User: The target is the Arm DNA-binding domain-containing protein from Campylobacter.

Target sequence: MASFANDLALKKFTLKNKNREWVKDDGVKFLYVLAYKTQKETTKTFYFKYQESDEKRTTKQIRLGKYPSITLAEARAKALELERLRDRGEDLQLATAK

Starting minibinder sequence: MEELARYMIERLRKVGYTYKSEEIVKEFIRFLIRKGLFDEFIRKLERAVRAVEEGDVETAELFLEQLALAEDEFEEYLKAQ

This is the structural model for those sequences.
């Protein structure tokens, strides 16, 4: 899986021969970017991706917002807060509905 | 099925999604039907086509994001075959 270490790397990331690609943040464990093709260019949306503690270990995703309207620093802060809530056993879907 | 796949390819092209083989689109349609998502997907696709025609870039981009997520699930479905 491709990754990025900082804002410059994220800004420069483009899709090559794919319509979509998940790109992992090197800085925060559960922070990911979905890069996807739009009519003009590659669009990038931050997601928090985690596994529920159910028997199936279902992967869940929480949309954090579109880059660059949401900055990398803001996305990292949101992801760290969600990680804290998850570690406490809270329902992240309910907690983020606000 | 061939007609439905060609329809979907044409409509996806209108929202800027350049397409794969007709055979892959047929399998994607079967996947959507199996998951009970096909009717909703078509409604969203047609809304996105109208959004492009009306210059509503946000609605069109939201659909393309949702399509990318659906294709991610489809890829996992194919791996399980």
């Amino acid at each position: 899986m491709a990754s990025f270490a900082n804002d410059l790397a994220l800004k420069k990331f483009t899709l090559k021969n794919k319509n979509r690609e998940w790109v992992k943040d090197d800085g925060v464990k559960f922070l990911y970017v979905l890069a996807y093709k739009t009519q003009k260019e590659t669009t990038k949306t931050f997601y928090f991706k985690y596994q529920e503690s159910d028997e199936k270990r279902t992967t869940k995703q929480i949309r954090l917002g579109k880059y660059p309207s949401i900055t990398l620093a803001e996305a990292r802060a949101k992801a760290l807060e969600l990680e804290r809530l998850r570690d406490r056993g809270e329902d992240l879907q309910l907690a983020t509905a606000k | 099925m061939e007609e439905l796949a060609r329809y979907m390819i044409e409509r996806l092209r209108k929202v800027g999604y350049t397409y794969k083989s007709e055979e892959i689109v047929k399998e994607f349609i079967r996947f959507l039907i199996r998951k009970g998502l096909f009717d909703e997907f078509i409604r969203k696709l047609e809304r996105a086509v109208r959004a492009v025609e009306e210059g509503d870039v946000e609605t069109a981009e939201l659909f393309l994001e949702q399509l990318a997520l659906a294709e991610d699930e489809f890829e996992e479905y194919l791996k399980a075959q």

All structures and binding effects here are computed estimates that only experiments could confirm.

What happens when the binder has Ala68 changed to Ile and Leu69 to Phe?

Expert: The candidate ranks about level, so the starting sequence remains the working design. In helix 4, Ile68 keeps alanine's contacts with target Arg20 and Leu34 and adds Tyr36, while Phe69 trades target Leu34 for Gln61. Hydrogen bonds to target Arg20, Asn19 and Gln39 disappear, which may offset the gains.

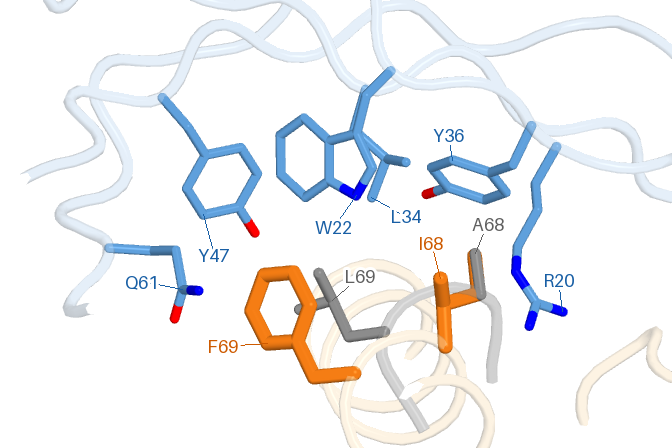
Ala68 to Ile and Leu69 to Phe, with old side chains gray, new ones orange and target residues, including Arg20, Trp22 and Leu34, blue. These views use one predicted model apiece and draw its polar contacts as dashes; some don't hold up in repeat predictions, and the text doesn't count them.

User: What about Glu65 to Gln with Ala68 to Ser?

Expert: It ranks far lower, with no reliable placement on the target. The original Glu65, in helix 4, forms a salt bridge with target Arg63 and hydrogen bonds with Tyr36 and Tyr47. Glutamine removes that charge, while serine brings a hydroxyl near the target's nonpolar Leu34. Either change could be responsible.

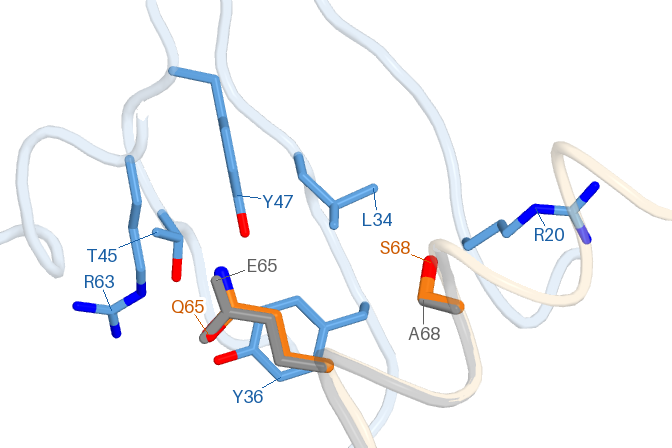
Glu65 to Gln and Ala68 to Ser, overlaid on the working design's pose near target Arg20, Leu34, Tyr36 and Arg63.

User: How does Leu64 to Asp fare?

Expert: The predicted effect is strongly negative, and the bound arrangement becomes uncertain. Leu64, also in helix 4, rests against target Tyr36 and Thr38. Aspartate offers less nonpolar surface and its charge is costly to shield from water, which probably makes it a poor partner for the tyrosine ring.

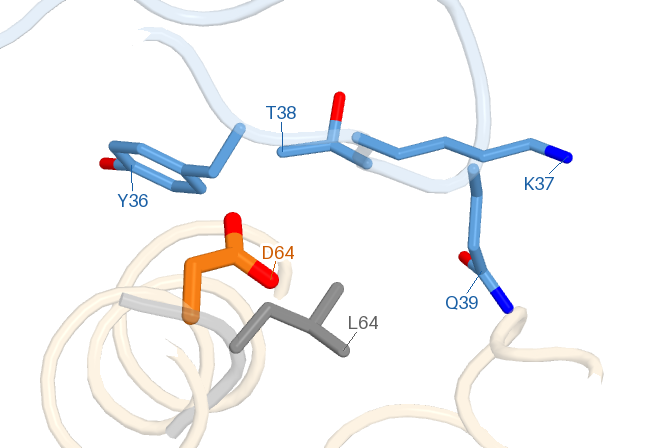
Leu64 to Asp, overlaid on the working design's pose beside target Tyr36 and Thr38.

User: And Leu64 to Met together with Glu71 to Arg?

Expert: This pair underperforms badly in silico and yields no dependable complex. Glu71, in helix 4, makes a salt bridge with target Arg20, so arginine could turn attraction into repulsion. Methionine stays nonpolar but is more flexible than leucine, and its share of the loss cannot be separated.

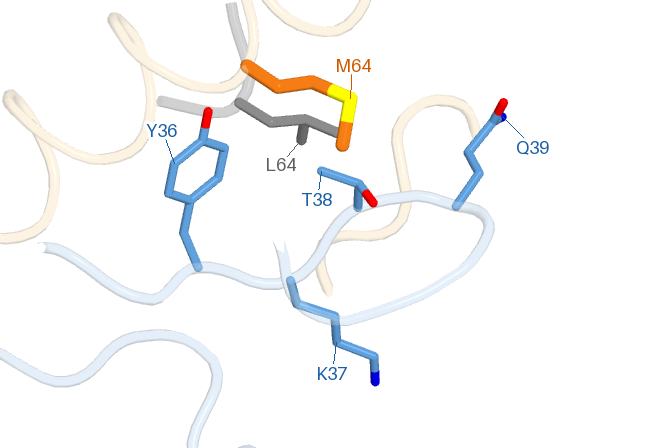
Leu64 to Met, superimposed on the working design's pose near target Tyr36 and Thr38.

User: What do Leu64 to Ser and Ala68 to Tyr do?

Expert: The modelled interaction gets much weaker, leaving the binder's position unresolved. Serine may give up leucine's cover of target Tyr36, and tyrosine may be too bulky for alanine's place against target Arg20 and Leu34.

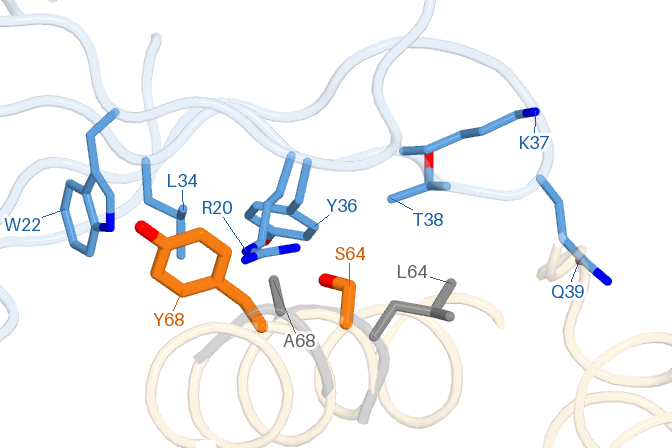
Leu64 to Ser and Ala68 to Tyr, overlaid on the working design's pose near target Arg20, Leu34, Tyr36 and Thr38.

User: What about Glu65 to Trp?

Expert: It ranks far below the working design, without a trustworthy docking arrangement. Tryptophan cannot replace glutamate's salt bridge to target Arg63 or accept the same hydrogen bonds from Tyr36 and Tyr47. Its large ring may also crowd the site.

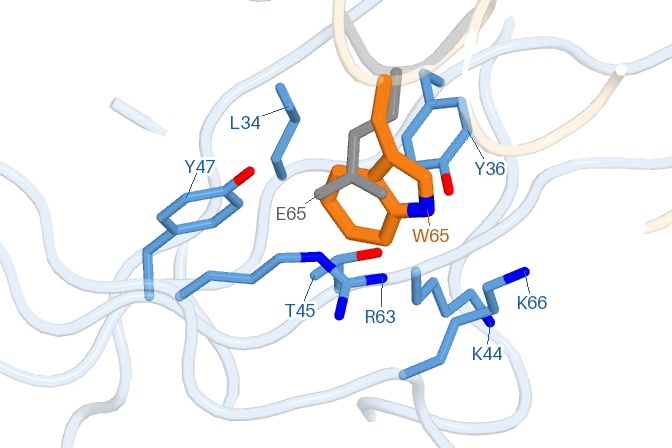
Glu65 to Trp, superimposed on the working design's pose among target Tyr36, Thr45, Tyr47 and Arg63.

User: Does Glu71 to Asp make a difference?

Expert: The predicted effect is about neutral, so Glu71 stays. The shorter acid still touches target Arg20 and keeps the salt bridge, although the backbone hydrogen bond to it is lost, as is binder Tyr17's hydrogen bond to target Asn19. Charge seems to matter more than length here.

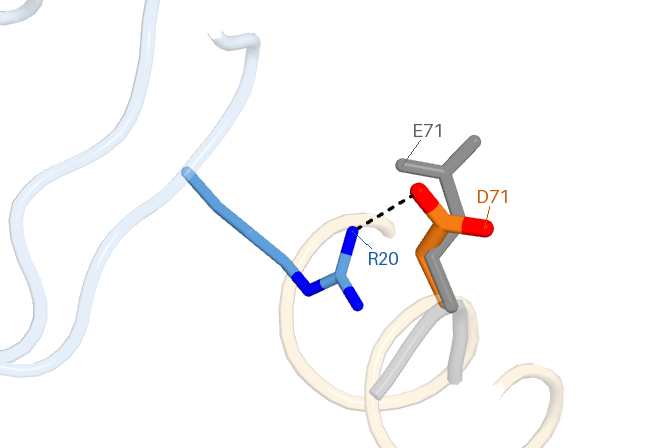
Glu71 to Asp beside target Arg20.

User: What follows from Leu69 to Thr?

Expert: The candidate underperforms by a wide margin in silico and cannot be placed reliably. Leu69 sits against target Trp22, Leu34 and Tyr47. Threonine is shorter, more polar and less favorable in a helix, so it probably covers this hydrophobic patch poorly.

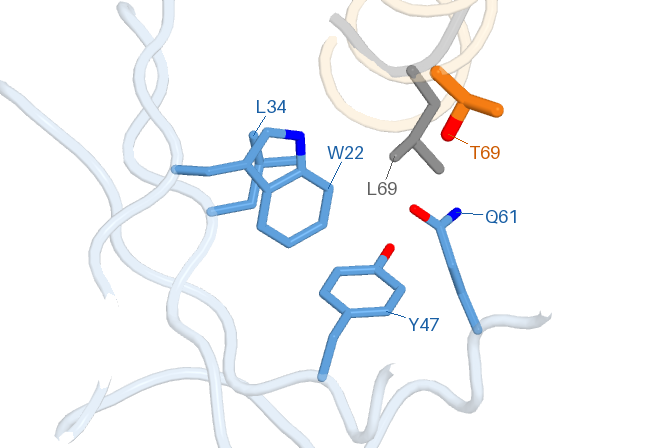
Leu69 to Thr, overlaid on the working design's pose near target Trp22, Leu34 and Tyr47.

User: And Glu65 to Met?

Expert: The modelled interaction gets far weaker, with no convincing bound structure. Methionine is roughly glutamate's size but lacks the carboxylate that engages target Arg63, Tyr36 and Tyr47. This suggests that filling the space is not enough.

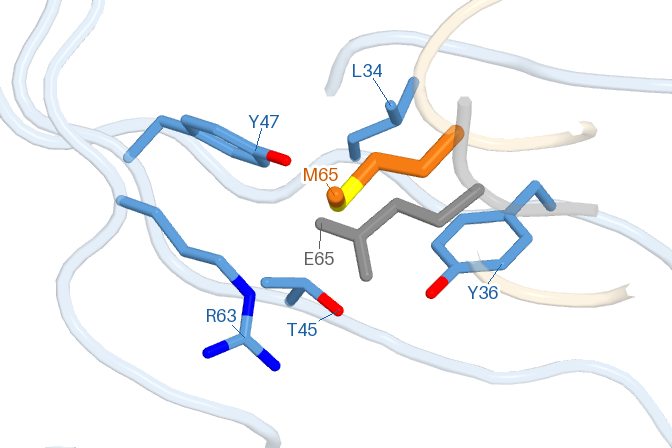
Glu65 to Met with target Tyr36, Thr45, Tyr47 and Arg63.

User: How about Lys14 to Met with Thr18 to Ser?

Expert: The ranking is essentially unchanged, and neither is kept. In helix 1, Lys14's backbone hydrogen bond to target Gln39 gives way to a glancing contact from methionine. At loop position 18, threonine and serine both merely graze target Asn19. Neither side chain appears to contribute much.

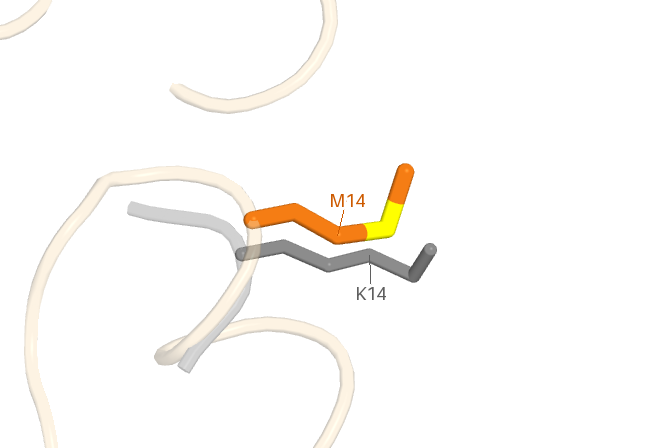
Lys14 to Met, with no target residue near enough to be drawn.

User: What does Leu64 to Val do?

Expert: It ranks about the same, so Leu64 stays. Valine still lies against target Tyr36 and Thr38, though binder Tyr17 loses its hydrogen bond to target Asn19. A smaller side chain seems acceptable here if it remains nonpolar.

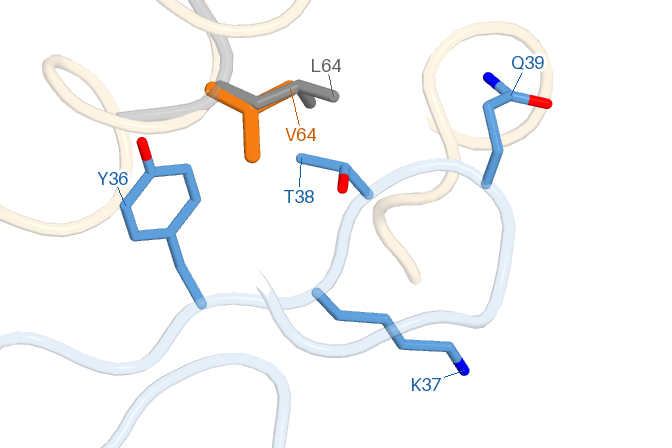
Leu64 to Val beside target Tyr36 and Thr38.

User: What about Tyr17 to Trp?

Expert: The modelled interaction gets stronger, and this candidate becomes the working design. In the binder's loop, tyrosine touches and hydrogen-bonds to target Asn19. Tryptophan gives up that bond but spreads across target Asn19, Arg20 and Lys37 and hydrogen-bonds to the Lys37 backbone. Its broader ring system plausibly anchors the loop better.

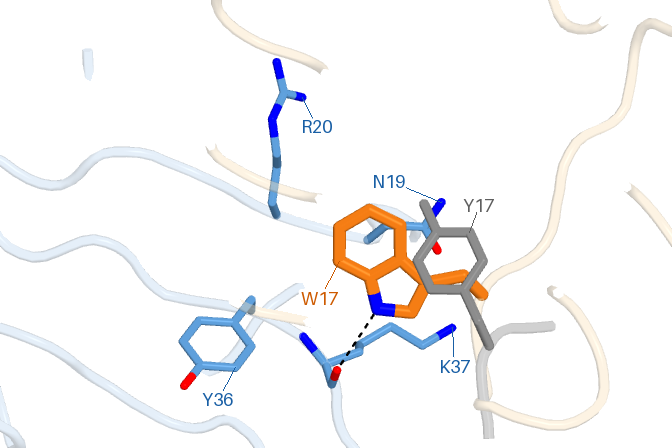
Tyr17 to Trp among target Asn19, Arg20, Tyr36 and Lys37.

User: From there, what do Trp17 to Ser and Val52 to Gln do?

Expert: Their predicted effect is negative, so both are dropped. Ser17 makes a backbone hydrogen bond to target Gln39 but loses tryptophan's contacts. In helix 3, Val52 touches target Gln39, whereas Gln52 finds no lasting partner. Both losses may contribute.

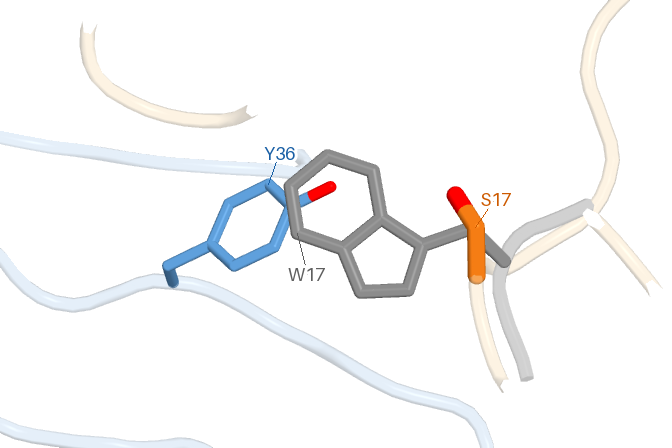
Trp17 to Ser near target Tyr36, with the earlier binder overlaid on the new pose.

User: How does Leu64 to Phe compare?

Expert: It ranks lower and is set aside. Phenylalanine reaches target Gln39 as well as Tyr36 and Thr38, but binder Trp17 loses its contact with target Arg20 and its hydrogen bond to Lys37. The larger ring may gain local contact by disturbing the loop's fit.

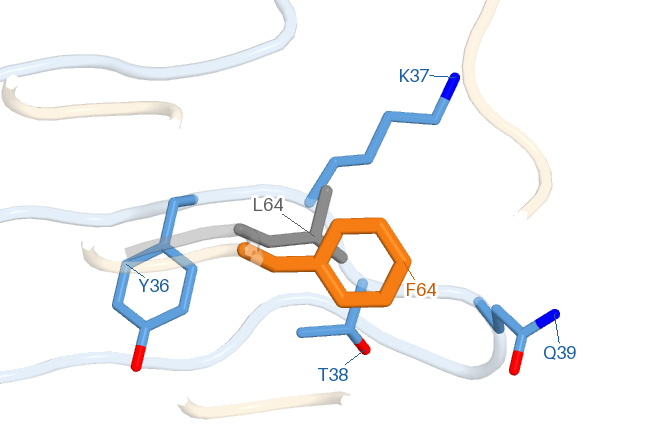
Leu64 to Phe beside target Tyr36, Thr38 and Gln39.

User: And Val52 to Tyr?

Expert: The modelled interaction holds about steady, so Val52 stays. Tyrosine keeps the contact with target Gln39 and adds a hydrogen bond to its backbone. Elsewhere, gains and losses seem to cancel: binder Glu65 gains a hydrogen bond to target Thr45, for example, while binder Trp17 loses contact with target Arg20.

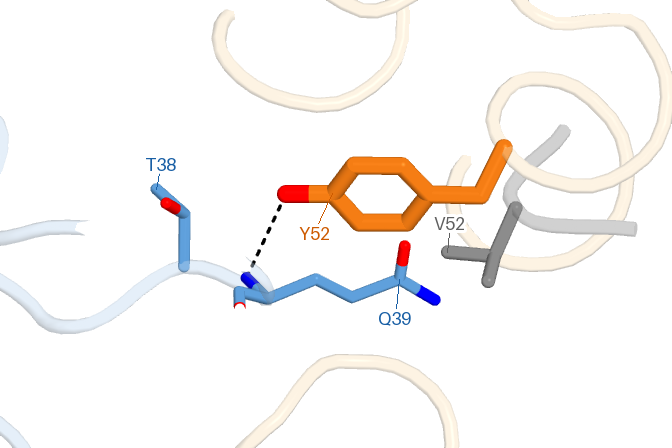
Val52 to Tyr near target Thr38 and Gln39.

User: What happens with Ala68 to Ser alone?

Expert: It underperforms severely in silico, and no bound arrangement is well supported. Alanine's methyl group lies against target Arg20 and Leu34. A hydroxyl may be poorly satisfied there, and serine also favors helices less than alanine does.

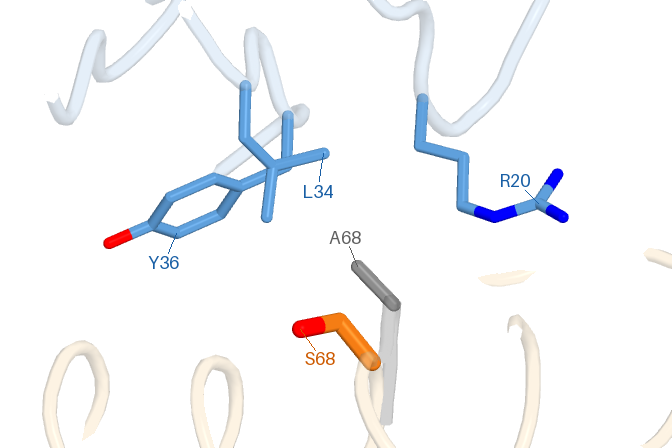
Ala68 to Ser, overlaid on the working design's pose near target Arg20, Leu34 and Tyr36.

User: And Ala68 to Ile alone?

Expert: This outperforms the working design in silico and is carried forward alongside Trp17. Isoleucine retains contact with target Arg20 and Leu34 and extends to Tyr36, while binder Trp17 and Glu61 also gain contacts with that tyrosine. Fuller nonpolar packing apparently outweighs lost hydrogen bonds, including those to target Arg20 and Lys37. The earlier, neutral candidate with Ile68 also has Phe69 and Tyr17, so context may explain the difference.

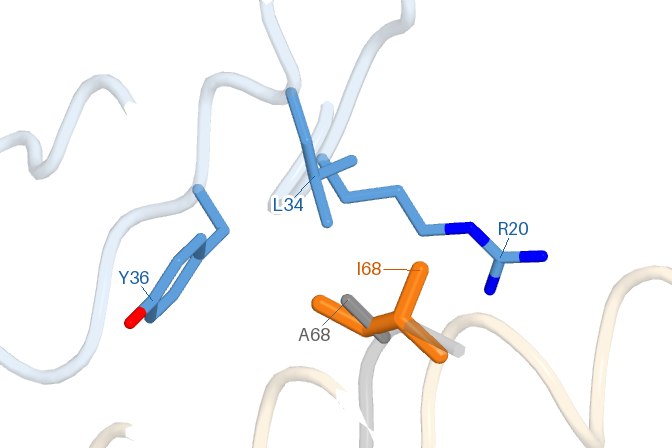
Ala68 to Ile among target Arg20, Leu34 and Tyr36.

User: What about Val15 to Ser with Asp72 to Glu?

Expert: The pair ranks far lower and is discarded. Position 15, in helix 1, has no stable target contact with either residue. In helix 4, Glu72 keeps aspartate's hydrogen bond to target Trp22 but loses the salt bridge to Arg20. Binder Trp17 also loses contact with target Asn19, Arg20 and Tyr36. The longer acid may fit poorly, or serine may unsettle the nearby loop.

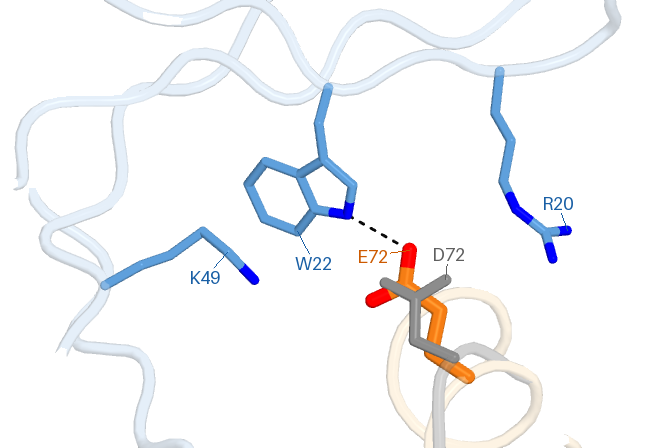
Asp72 to Glu near target Arg20, Trp22 and Lys49.

User: What do Val15 to Leu and Val52 to Glu do?

Expert: The predicted effect is positive, and both enter the working design. Neither valine has a persistent target contact at this stage. Leu15 forms a backbone-to-backbone hydrogen bond with target Gln39, and Glu52 rests against that same residue. The backbones of binder Arg13 and Lys14 also bond to it, while Trp17 regains its bond to target Lys37 and loses contact with Tyr36. The pair may seat the end of helix 1 better, though neither change can be credited alone.

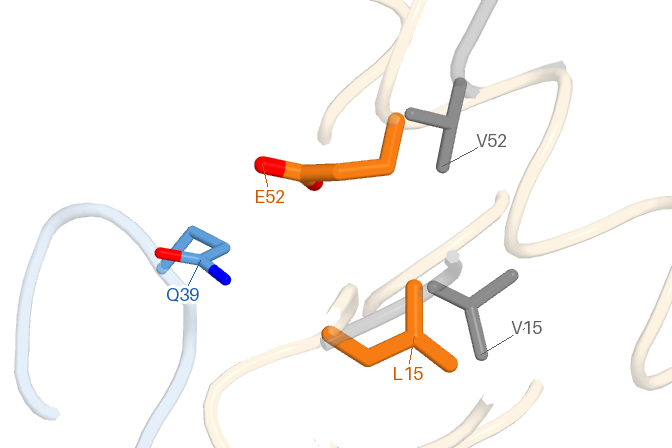
Val15 to Leu and Val52 to Glu beside target Gln39.

User: Which design ranks highest overall?

Expert: It combines Val15 to Leu, Tyr17 to Trp, Val52 to Glu and Ala68 to Ile. It ranks far higher than the start, and its interface is predicted with confidence.

Final sequence: MEELARYMIERLRKLGWTYKSEEIVKEFIRFLIRKGLFDEFIRKLERAVRAEEEGDVETAELFLEQLILAEDEFEEYLKAQ

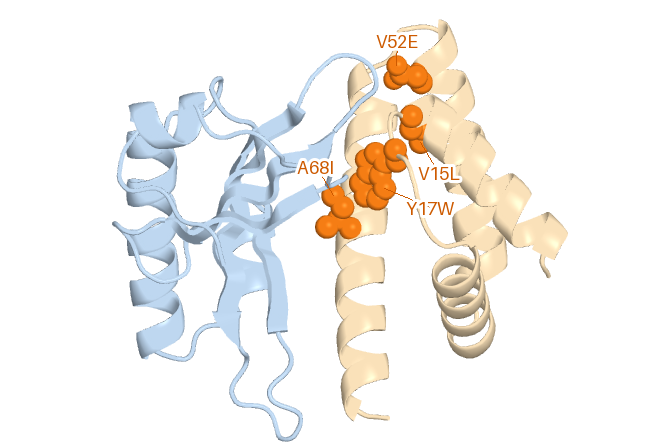
The whole final complex, with the target pale blue, the binder pale orange and side chains that differ from the start as orange spheres.

User: What does this target want from a binder?

Expert: The predictions favor an interface carried by helix 4, with nonpolar side chains facing target Trp22, Leu34 and Tyr36. On the binder, that means leucine or valine at 64, isoleucine at 68 and leucine at 69. Around them, the predictions favor acids facing the target's basic residues. Binder Glu65 pairs with target Arg63 and hydrogen-bonds to Tyr36, Thr45 and Tyr47. Binder Glu71, Asp72 and Glu75 gather around target Arg20, with aspartate also tolerated at 71, and binder Glu61 meets target Lys66. The roles of Glu61 and Glu75 rest on modelled contacts alone.

Beyond that helix, the predictions favor tryptophan at binder position 17, against target Asn19, Arg20 and Lys37, and the binder's Leu15 and Glu52 together near target Gln39.

They argue against aspartate or phenylalanine at 64, methionine or tryptophan at 65, serine at 68 and threonine at 69. Serine at 15 or 17, glutamine at 65, arginine at 71 and glutamate at 72 also warrant caution, though each appears only alongside another change.